# Editing an antibody Fv against a Streptomyces I36 peptidase inhibitor

The target is a Streptomyces protein of peptidase inhibitor family I36. The site is made mostly of loops, including the C-terminal tail of the sequence shown, with a few strand residues alongside.

Target sequence: MAGAWGVVGSAPAVSAEPGCEIRENSPHADWGGMSFPIDLYCTNTPGDVTSQSFFGSPVTGRMTKTTSWFVCWKIGAPHSGKNSVWYYTKGDEVVNNPGQQGWGYMPASALGTTKAPFPGLRKCSWG

Starting Fv: VH: QVQLQQSGPRLVRPSQTLSLTCAISGDSISTSDNYWSWIRQSPSRGLEWLGRTKIRPRPNNYYAVSVKSRITVNPDTSRNQFTLQLNSVTPEDTALYYCARDYDNQYGGDYFDYWGQGTLVTVSS VL: QSALTQPASVSGSPGQSITISCTGTSSDIGAINFVSWYQQHPDKAPKVLLYDVTKRASGVSSRFSGSKSGNTASLTISGLQAEDQADYHCSSDTYLDKLVFGGGTKLTVL

Modelled complex:
């Protein structure tokens, strides 16, 4: 479906492709109580969720699902997708640092889209 | 419209602490989602970002690797301003210092959309 | 010193187009689409021209355009005018140092 610009202030821009969409009524809160009113619901390869936006940082969670939600993006280390976009999410299994409840980052190369950052998803407020 | 007004001493002796203040009007450091940065400019090094601070949603500071051992950038919500402290200065810290609003571009990279007037600080004995 | 390399100077005549390059690495330019450009006239603070490689800041003339290829970002000024004589700085919002600048380019309009 092709997105259309035409409405300011009444509806978010529709950003969708097969397997990936922005959802406006899917609120999440992380282990520290930070709220995220909007997510990207997108296909993904299973993999590690890391505490920092680079490989080699501690693995906090494991994403075993192949369609998951991602609440914001930030700049991190370059990865095989040839960009530096990482998405904040919660793994469906906790690995290390159980107080973080499986929250952390996955590289954009793990998502089933080449759009990075995915249009309509906000940058994480911590950057 | 946002305006940034700088103040502070223009001459500092080696080994002392350089302290500058940036007063904000037209925006609020306590409610803004933007970062607030210090940048300096010298003939030999050009523009050099030093560090930034923000309060919302959590206090967060970033400092450039080159100065991170000597720098502090502090917000002051009661006066709607932020400060630079650079410890143990040498003549190499002589530069034109700017404060700037580091606009939080929600869908892209941050950039400096408003700048202070600049303060030339000389470090000499 | 500066993480990004710019030519020290460029020159052009009124009406011409000129391009200023900003070269880094994959981690500060190649994999990053968050390059900004600033114009600085003598004794003035810098003023943002472009952000996110190609987007013009409010009030900036369409004579200013940006692009990126590989590890090089470029600022192009078309229809060069006398008032374009200034210093031009690129910057990147990077992962490690957070924000870095190029060394700056002095544009002379002859």
């Amino acid at each position: 479906m092709a997105g259309a610009w035409g409405v300011v202030g009444s509806a978010p821009a529709v950003s969708a492709e097969p397997g990936c969409e922005i959802r406006e009524n899917s609120p999440h809160a992380d282990w520290g109580g930070m709220s995220f009113p909007i997510d990207l619901y997108c296909t993904n390869t299973p993999g590690d969720v890391t505490s920092q936006s680079f490989f080699g940082s501690p693995v906090t969670g494991r994403m075993t699902k192949t369609t998951s939600w991602f609440v914001c993006w930030k700049i991190g280390a370059p990865h095989s997708g040839k960009n530096s976009v990482w998405y904040y999410t919660k793994g469906d299994e906790v690995v290390n640092n159980p107080g973080q409840q499986g929250w952390g980052y996955m590289p954009a190369s793990a998502l089933g889209t080449t759009k990075a950052p995915f249009p309509g998803l906000r940058k994480c407020s911590w950057g | 419209q946002v305006q940034l007004q700088q103040s502070g001493p223009r001459l500092v002796r080696p080994s002392q602490t350089l302290s500058l203040t940036c007063a904000i009007s037209g925006d609020s450091i306590s409610t803004s989602d933007n970062y607030w940065s210090w940048i300096r400019q010298s003939p030999s090094r050009g523009l050099e970002w030093l560090g930034r601070t923000k309060i919302r949603p959590r206090p967060n500071n970033y400092y450039a690797v080159s100065v991170k051992s000597r720098i502090t950038v502090n917000p002051d919500t009661s006066r709607n301003q932020f400060t630079l402290q650079l410890n143990s200065v040498t003549p190499e810290d002589t530069a034109l210092y700017y404060c700037a609003r580091d606009y939080d571009n929600q869908y892209g990279g941050d950039y400096f959309d408003y700048w202070g007037q600049g303060t030339l600080v000389t470090v000499s004995s | 010193q500066s993480a990004l390399t710019q030519p020290a100077s460029v020159s052009g005549s009124p009406g011409q187009s000129i391009t200023i390059s900003c070269t880094g690495t994959s981690s500060d330019i190649g994999a990053i689409n968050f390059v900004s450009w600033y114009q600085q006239h003598p004794d003035k603070a810098p003023k943002v021209l472009l952000y996110d490689v190609t987007k013009r800041a409010s009030g900036v003339s369409s004579r200013f355009s940006g692009s990126k290829s590989g590890n090089t970002a470029s600022l192009t000024i078309s229809g060069l005018q006398a008032e374009d004589q200034a210093d031009y700085h690129c910057s990147s919002d990077t992962y490690l140092d957070k924000l870095v600048f190029g060394g700056g380019t002095k544009l002379t309009v002859l």

Binder residues carry H: or L: for the heavy or light chain, and target residues have no prefix. Numbering is sequential along each chain. All structures here are computer models, and the effects on binding are predicted from them rather than measured.

At the start, the heavy chain reads the tail from Gly120 to Trp126, while the light chain covers the patch around Ile75. Each mutant is made from the best design so far, called the template.

## 1. H:G108Y/L:Y95H

With H:G108Y/L:Y95H, the modelled interface deteriorates sharply. In the template, the backbone of H:Gly108 in CDR-H3 hydrogen-bonds to Lys123, and L:Tyr95 in CDR-L3 lies against Ile75, Gly76 and Ala77. A ring in place of glycine may crowd the loop, while histidine offers less packing surface than tyrosine. The mutant has no reliable pose in which to check either idea.

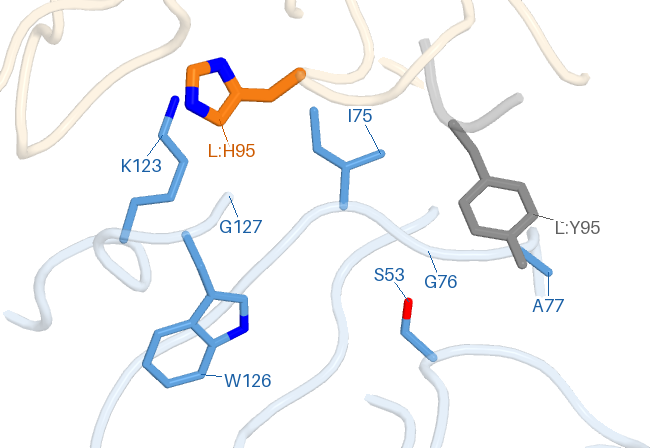
L:Y95H overlaid on the template's pose, with the old side chain gray, the new one orange and target residues, including Ile75, Gly76 and Ala77, blue. Dashes in these pictures mark polar contacts in a single prediction; the text goes by what most predictions agree on, which may be fewer bonds.

## 2. L:S27Y/L:A31D

The modelled interface improves with L:S27Y/L:A31D, and this mutant becomes the template. Both edits sit in CDR-L1. Where L:Ser27 only grazes Pro78, tyrosine packs against it, a common pairing of rings. L:Asp31 loses alanine's backbone hydrogen bond with Ser84 but contacts Lys82 as well as Asn83. Its negative charge plausibly suits the lysine, though no salt bridge appears. Either edit could account for the gain.

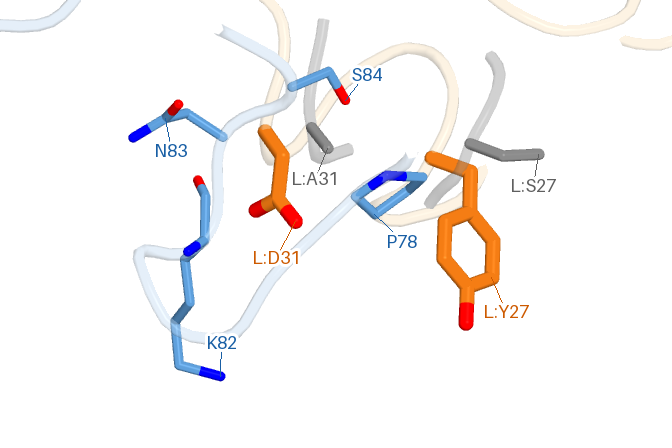
L:A31D and L:S27Y with Pro78, Lys82, Asn83 and Ser84.

## 3. H:N105Q/L:D31A

H:N105Q/L:D31A makes the modelled interface deteriorate severely. H:Asn105 in CDR-H3 bonds to Lys123 through its backbone, so a longer amide has no obvious benefit. Alanine removes the light-chain carboxylate beside Lys82. The mutant cannot be placed with confidence, although the starting design has that same alanine, which casts some suspicion on the glutamine.

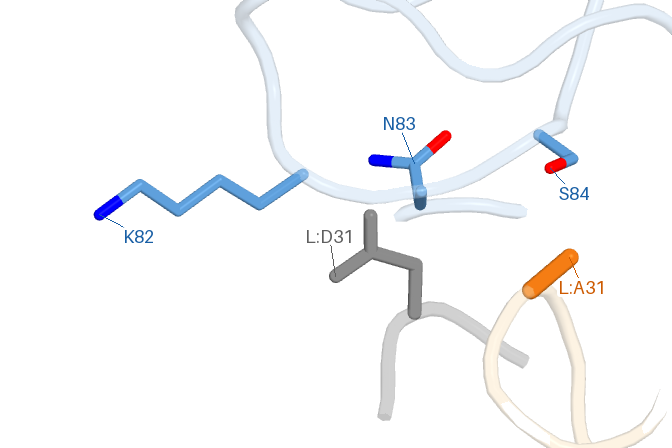
L:D31A beside Lys82, Asn83 and Ser84.

## 4. H:Y107R/L:D31P

A large deterioration of the modelled interface follows H:Y107R/L:D31P. The template's H:Tyr107 rests along Gly120, Leu121 and Arg122, so arginine would trade a flat ring for a positive charge near another one. Proline may also strain CDR-L1 where it meets Lys82 and Asn83. With no dependable pose, both explanations are inferences.

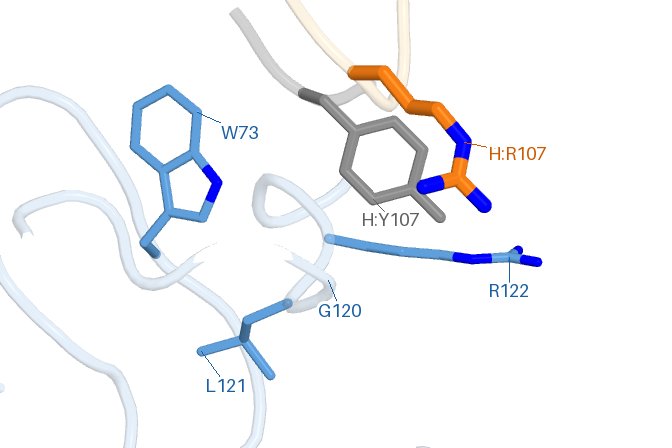
H:Y107R with Trp73, Gly120, Leu121 and Arg122.

## 5. H:N60P/H:N105R

For H:N60P/H:N105R, the modelled interface deteriorates greatly, leaving the binding geometry uncertain. H:Asn60 in CDR-H2 hydrogen-bonds to the Trp126 backbone, which a proline side chain cannot do, and proline may also distort the loop. Replacing H:Asn105 with arginine would bring bulk and like charge close to Lys123.

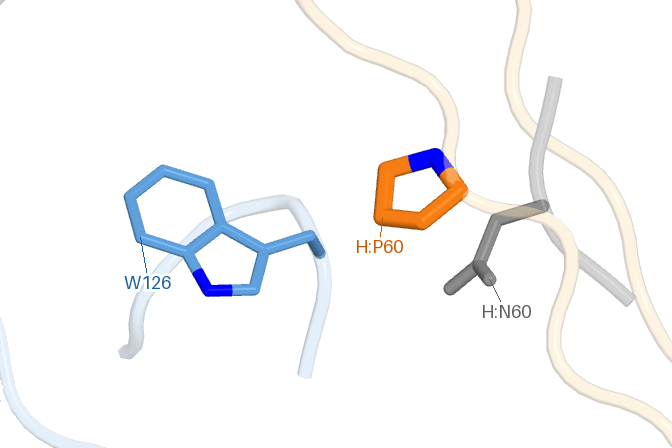
H:N60P next to Trp126.

## 6. H:G108E/L:D31E

The pair H:G108E/L:D31E causes the modelled interface to deteriorate steeply. The acids look reasonable on paper, since H:Gly108 contacts Lys123 and L:Asp31 contacts Lys82, yet no convincing pose emerges. Both tyrosine and glutamate have now fared badly in place of H:Gly108, suggesting a need for glycine's small size or flexibility, though neither is tested alone.

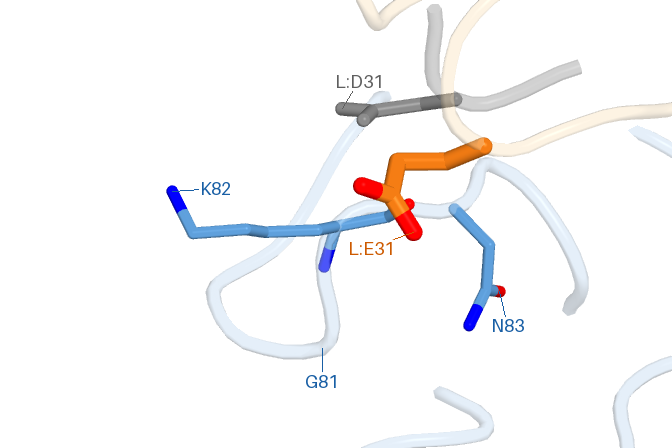
L:D31E overlaid on the template's pose, near Gly81, Lys82 and Asn83.

## 7. H:P57S/L:T94P

Under H:P57S/L:T94P, the modelled interface deteriorates heavily. H:Pro57 in CDR-H2 sits against Met34 and Ser125, and serine would give up its nonpolar ring and rigidity. L:Thr94 only brushes Ile75, but a proline there could bend CDR-L3 and displace its neighbours. The mutant's placement is too uncertain to distinguish these effects.

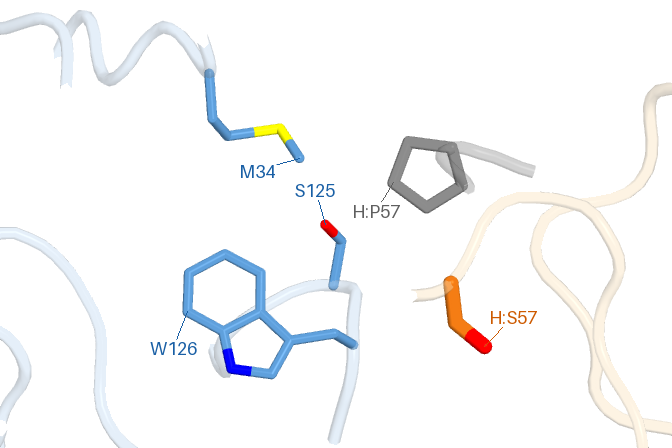
H:P57S overlaid on the template's pose, with Met34, Ser125 and Trp126.

## 8. H:D110S/L:Y95E

The modelled interface deteriorates drastically with H:D110S/L:Y95E, and no trustworthy pose remains. Serine cannot reproduce the salt bridge from H:Asp110 in CDR-H3 to Lys123. Meanwhile, glutamate replaces a ring that covers Phe54, Ile75, Gly76 and Ala77 in this template, a largely nonpolar surface that probably suits a charge poorly.

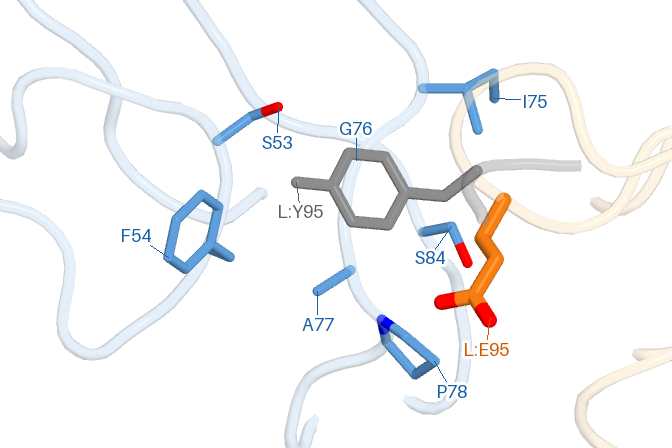
L:Y95E with Phe54, Ile75, Gly76 and Ala77.

## 9. L:T94A/L:K98S

With L:T94A/L:K98S, the modelled interface deteriorates, and the template stays. Both CDR-L3 positions are peripheral: L:Ala94 skims Ile75 as threonine does, along with Ser84, and L:Ser98 loses lysine's faint contact with Gly127.

The pose shifts, however. L:Tyr27 gains packing with Lys82 and Asn83, and L:Leu96 with Gly76, but L:Asp93 loses its packing with Ile75, and L:Tyr95 with Phe54 and Ile75. The new contacts apparently do not repay the loss on the hydrophobic patch.

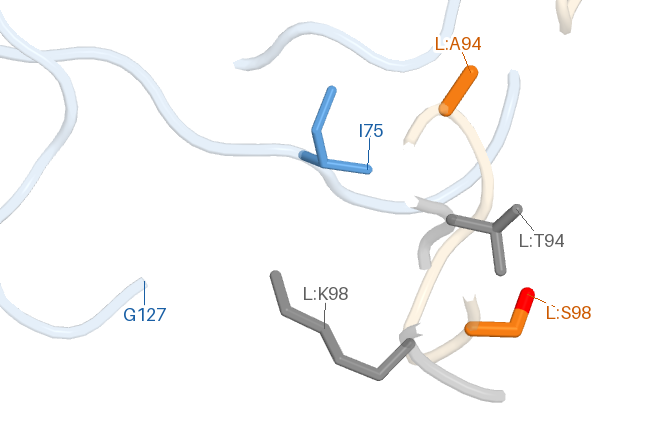
L:T94A and L:K98S with Ile75 and Gly127.

## 10. H:Y107L/L:D93M

H:Y107L/L:D93M brings a severe deterioration of the modelled interface. Leucine is hydrophobic but lacks the flat face that H:Tyr107 presents to Gly120, Leu121 and Arg122. Methionine seems a reasonable replacement for L:Asp93 against Ile75, so the lost ring is the likelier cause, but there is no firm pose to confirm it.

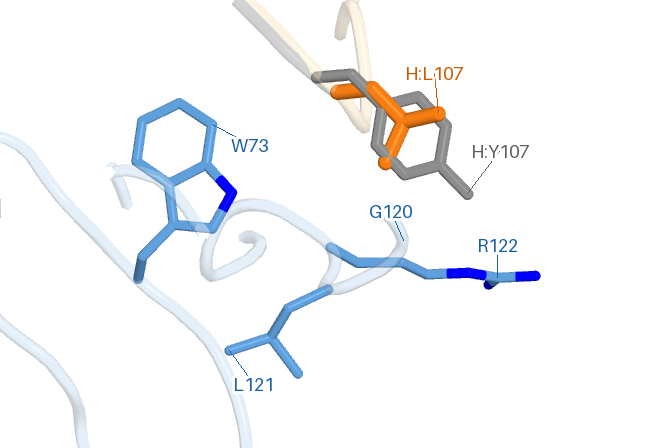
H:Y107L near Trp73, Gly120, Leu121 and Arg122.

## 11. H:Y107K/H:D110S

Combining H:Y107K/H:D110S makes the modelled interface deteriorate sharply. CDR-H3 gives up both its ring against Gly120 to Arg122 and the acid paired with Lys123. It also becomes more positive opposite a basic stretch, which may explain why the Fv finds no clear placement.

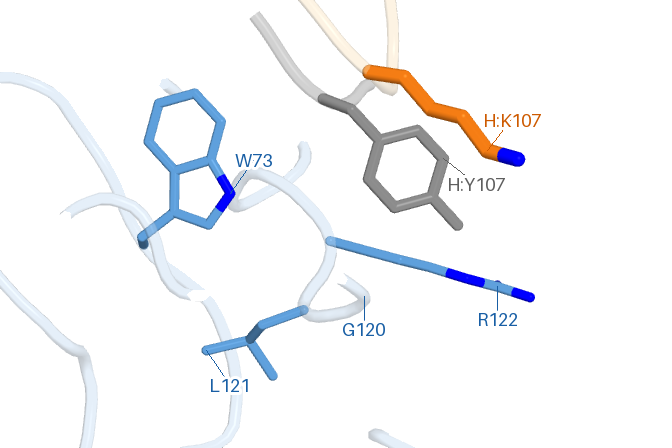
H:Y107K with Trp73, Gly120, Leu121 and Arg122.

## 12. H:D110S/L:F34V

After H:D110S/L:F34V, the modelled interface deteriorates greatly and the pose is unresolved. The Lys123 salt bridge again loses its acid, and valine is probably too short to cover Trp73 and Ile75 as L:Phe34 in CDR-L1 does. Every mutant containing H:D110S has fared very badly, but each also removes an aromatic ring.

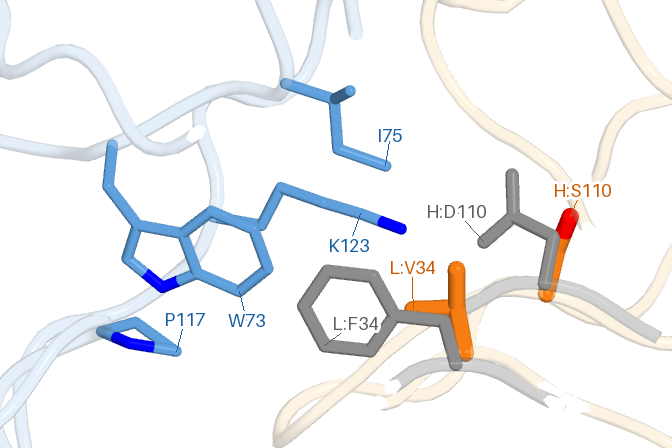
L:F34V and H:D110S overlaid on the template's pose, with Trp73, Ile75, Pro117 and Lys123.

## 13. L:Y27S/L:D93Y

L:Y27S/L:D93Y improves the modelled interface, and both edits enter the template. L:Tyr93 keeps the contact with Ile75 and adds a hydrogen bond to the Gly127 backbone, while L:Ile32 now also meets Ile75. A ring with a polar tip plausibly suits this spot better than aspartate.

There are costs. Restoring L:Ser27 gives up the packing on Pro78, L:Tyr95 no longer packs against Ile75, and the backbones of H:Asn105 and H:Gly108 lose their bonds to Lys123. Those contacts therefore seem dispensable here. L:Tyr93 is the likelier source of the gain, although it is not isolated.

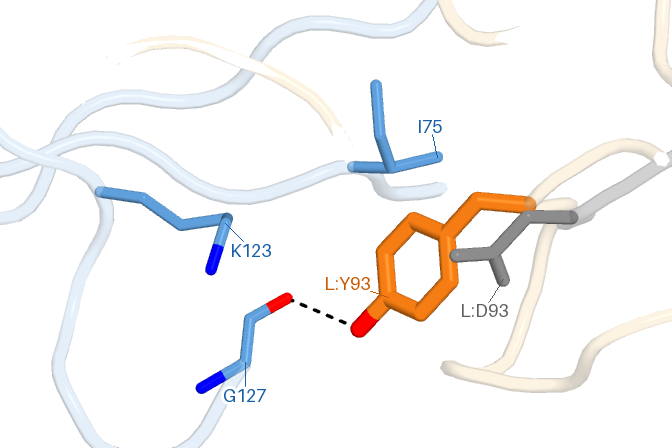
L:D93Y with Ile75, Lys123 and Gly127.

## 14. H:Y35F/H:N60I

With H:Y35F/H:N60I, the modelled interface improves, giving a new template. In CDR-H1, H:Phe35 loses tyrosine's hydrogen bond to the Trp126 backbone and only lightly touches Ser125 and Trp126. H:Asn60 is by now in marginal contact with Trp126, as is the isoleucine replacing it. The contacts do not explain the gain, though less polar side chains may be cheaper to shield from water here.

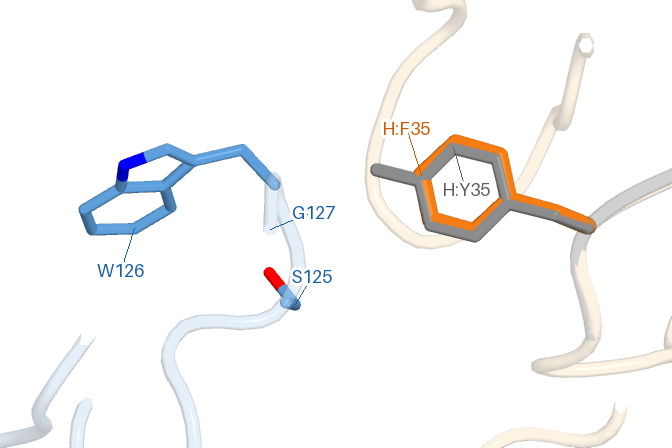
H:Y35F beside Ser125, Trp126 and Gly127.

## 15. H:Y107F/L:Y95T

The modelled interface deteriorates steeply with H:Y107F/L:Y95T, so neither edit is kept. H:Phe107 retains the packing along Gly120 to Arg122 and adds Ala11. By contrast, L:Thr95 merely grazes Ile75 and Gly76, where tyrosine covers Phe54, Gly76 and Ala77.

Also lost are the packing of L:Ile32 on Ile75 and L:Phe34 on Pro117, and the bond from L:Tyr93 to Gly127. This pattern points toward the threonine, without excluding a role for the hydroxyl of H:Tyr107.

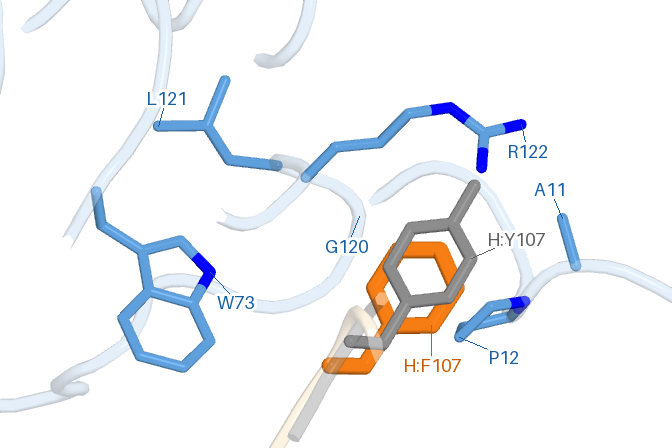
H:Y107F with Ala11, Gly120, Leu121 and Arg122.

## The resulting design and what the target wants

The best design is mutant 14, which carries H:Y35F/H:N60I/L:A31D/L:D93Y. Its modelled interface is greatly improved over the start and is predicted with confidence.

Final Fv: VH: QVQLQQSGPRLVRPSQTLSLTCAISGDSISTSDNFWSWIRQSPSRGLEWLGRTKIRPRPINYYAVSVKSRITVNPDTSRNQFTLQLNSVTPEDTALYYCARDYDNQYGGDYFDYWGQGTLVTVSS VL: QSALTQPASVSGSPGQSITISCTGTSSDIGDINFVSWYQQHPDKAPKVLLYDVTKRASGVSSRFSGSKSGNTASLTISGLQAEDQADYHCSSYTYLDKLVFGGGTKLTVL

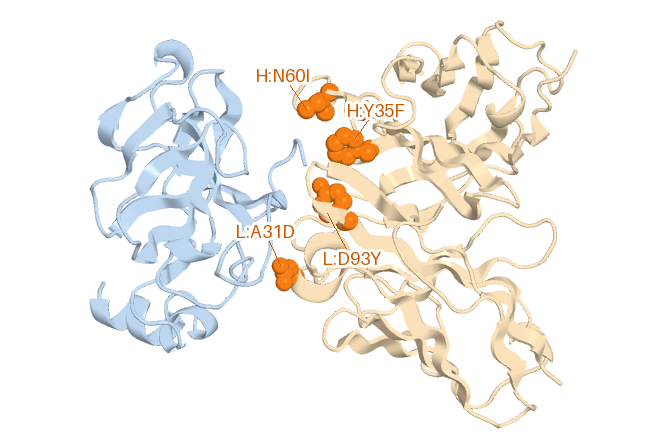
The whole final complex, with the target pale blue, the binder pale orange and side chains that differ from the start as orange spheres.

Along the target's tail, the predictions favor acids and an aromatic ring. H:Asp104 and H:Asp110 form salt bridges with Lys123, H:Gln106 pairs with it backbone to backbone, and H:Tyr107 covers Gly120 to Arg122. H:Lys54 and the framework residue H:Tyr62 hydrogen-bond to the backbones of Ser125 and Trp126, respectively, while H:Pro57 and H:Arg58 lie against Met34. Nonpolar H:Phe35 and H:Ile60 are favored as a pair near Trp126.

Around Ile75, the predictions favor large hydrophobic side chains: L:Ile32, L:Phe34 and L:Tyr93 on Ile75 itself, and L:Tyr95 over Phe54, Gly76 and Ala77. Acids border this patch, with L:Asp31 beside Lys82 and L:Asp97 forming a salt bridge with Lys74.

Because all edits come in pairs, rules for single positions remain tentative. The predictions argue against shrinking or charging the rings at H:Tyr107, L:Phe34 and L:Tyr95, making CDR-H3 more positive, enlarging H:Asn105 or H:Gly108, and adding or removing prolines in the contact loops.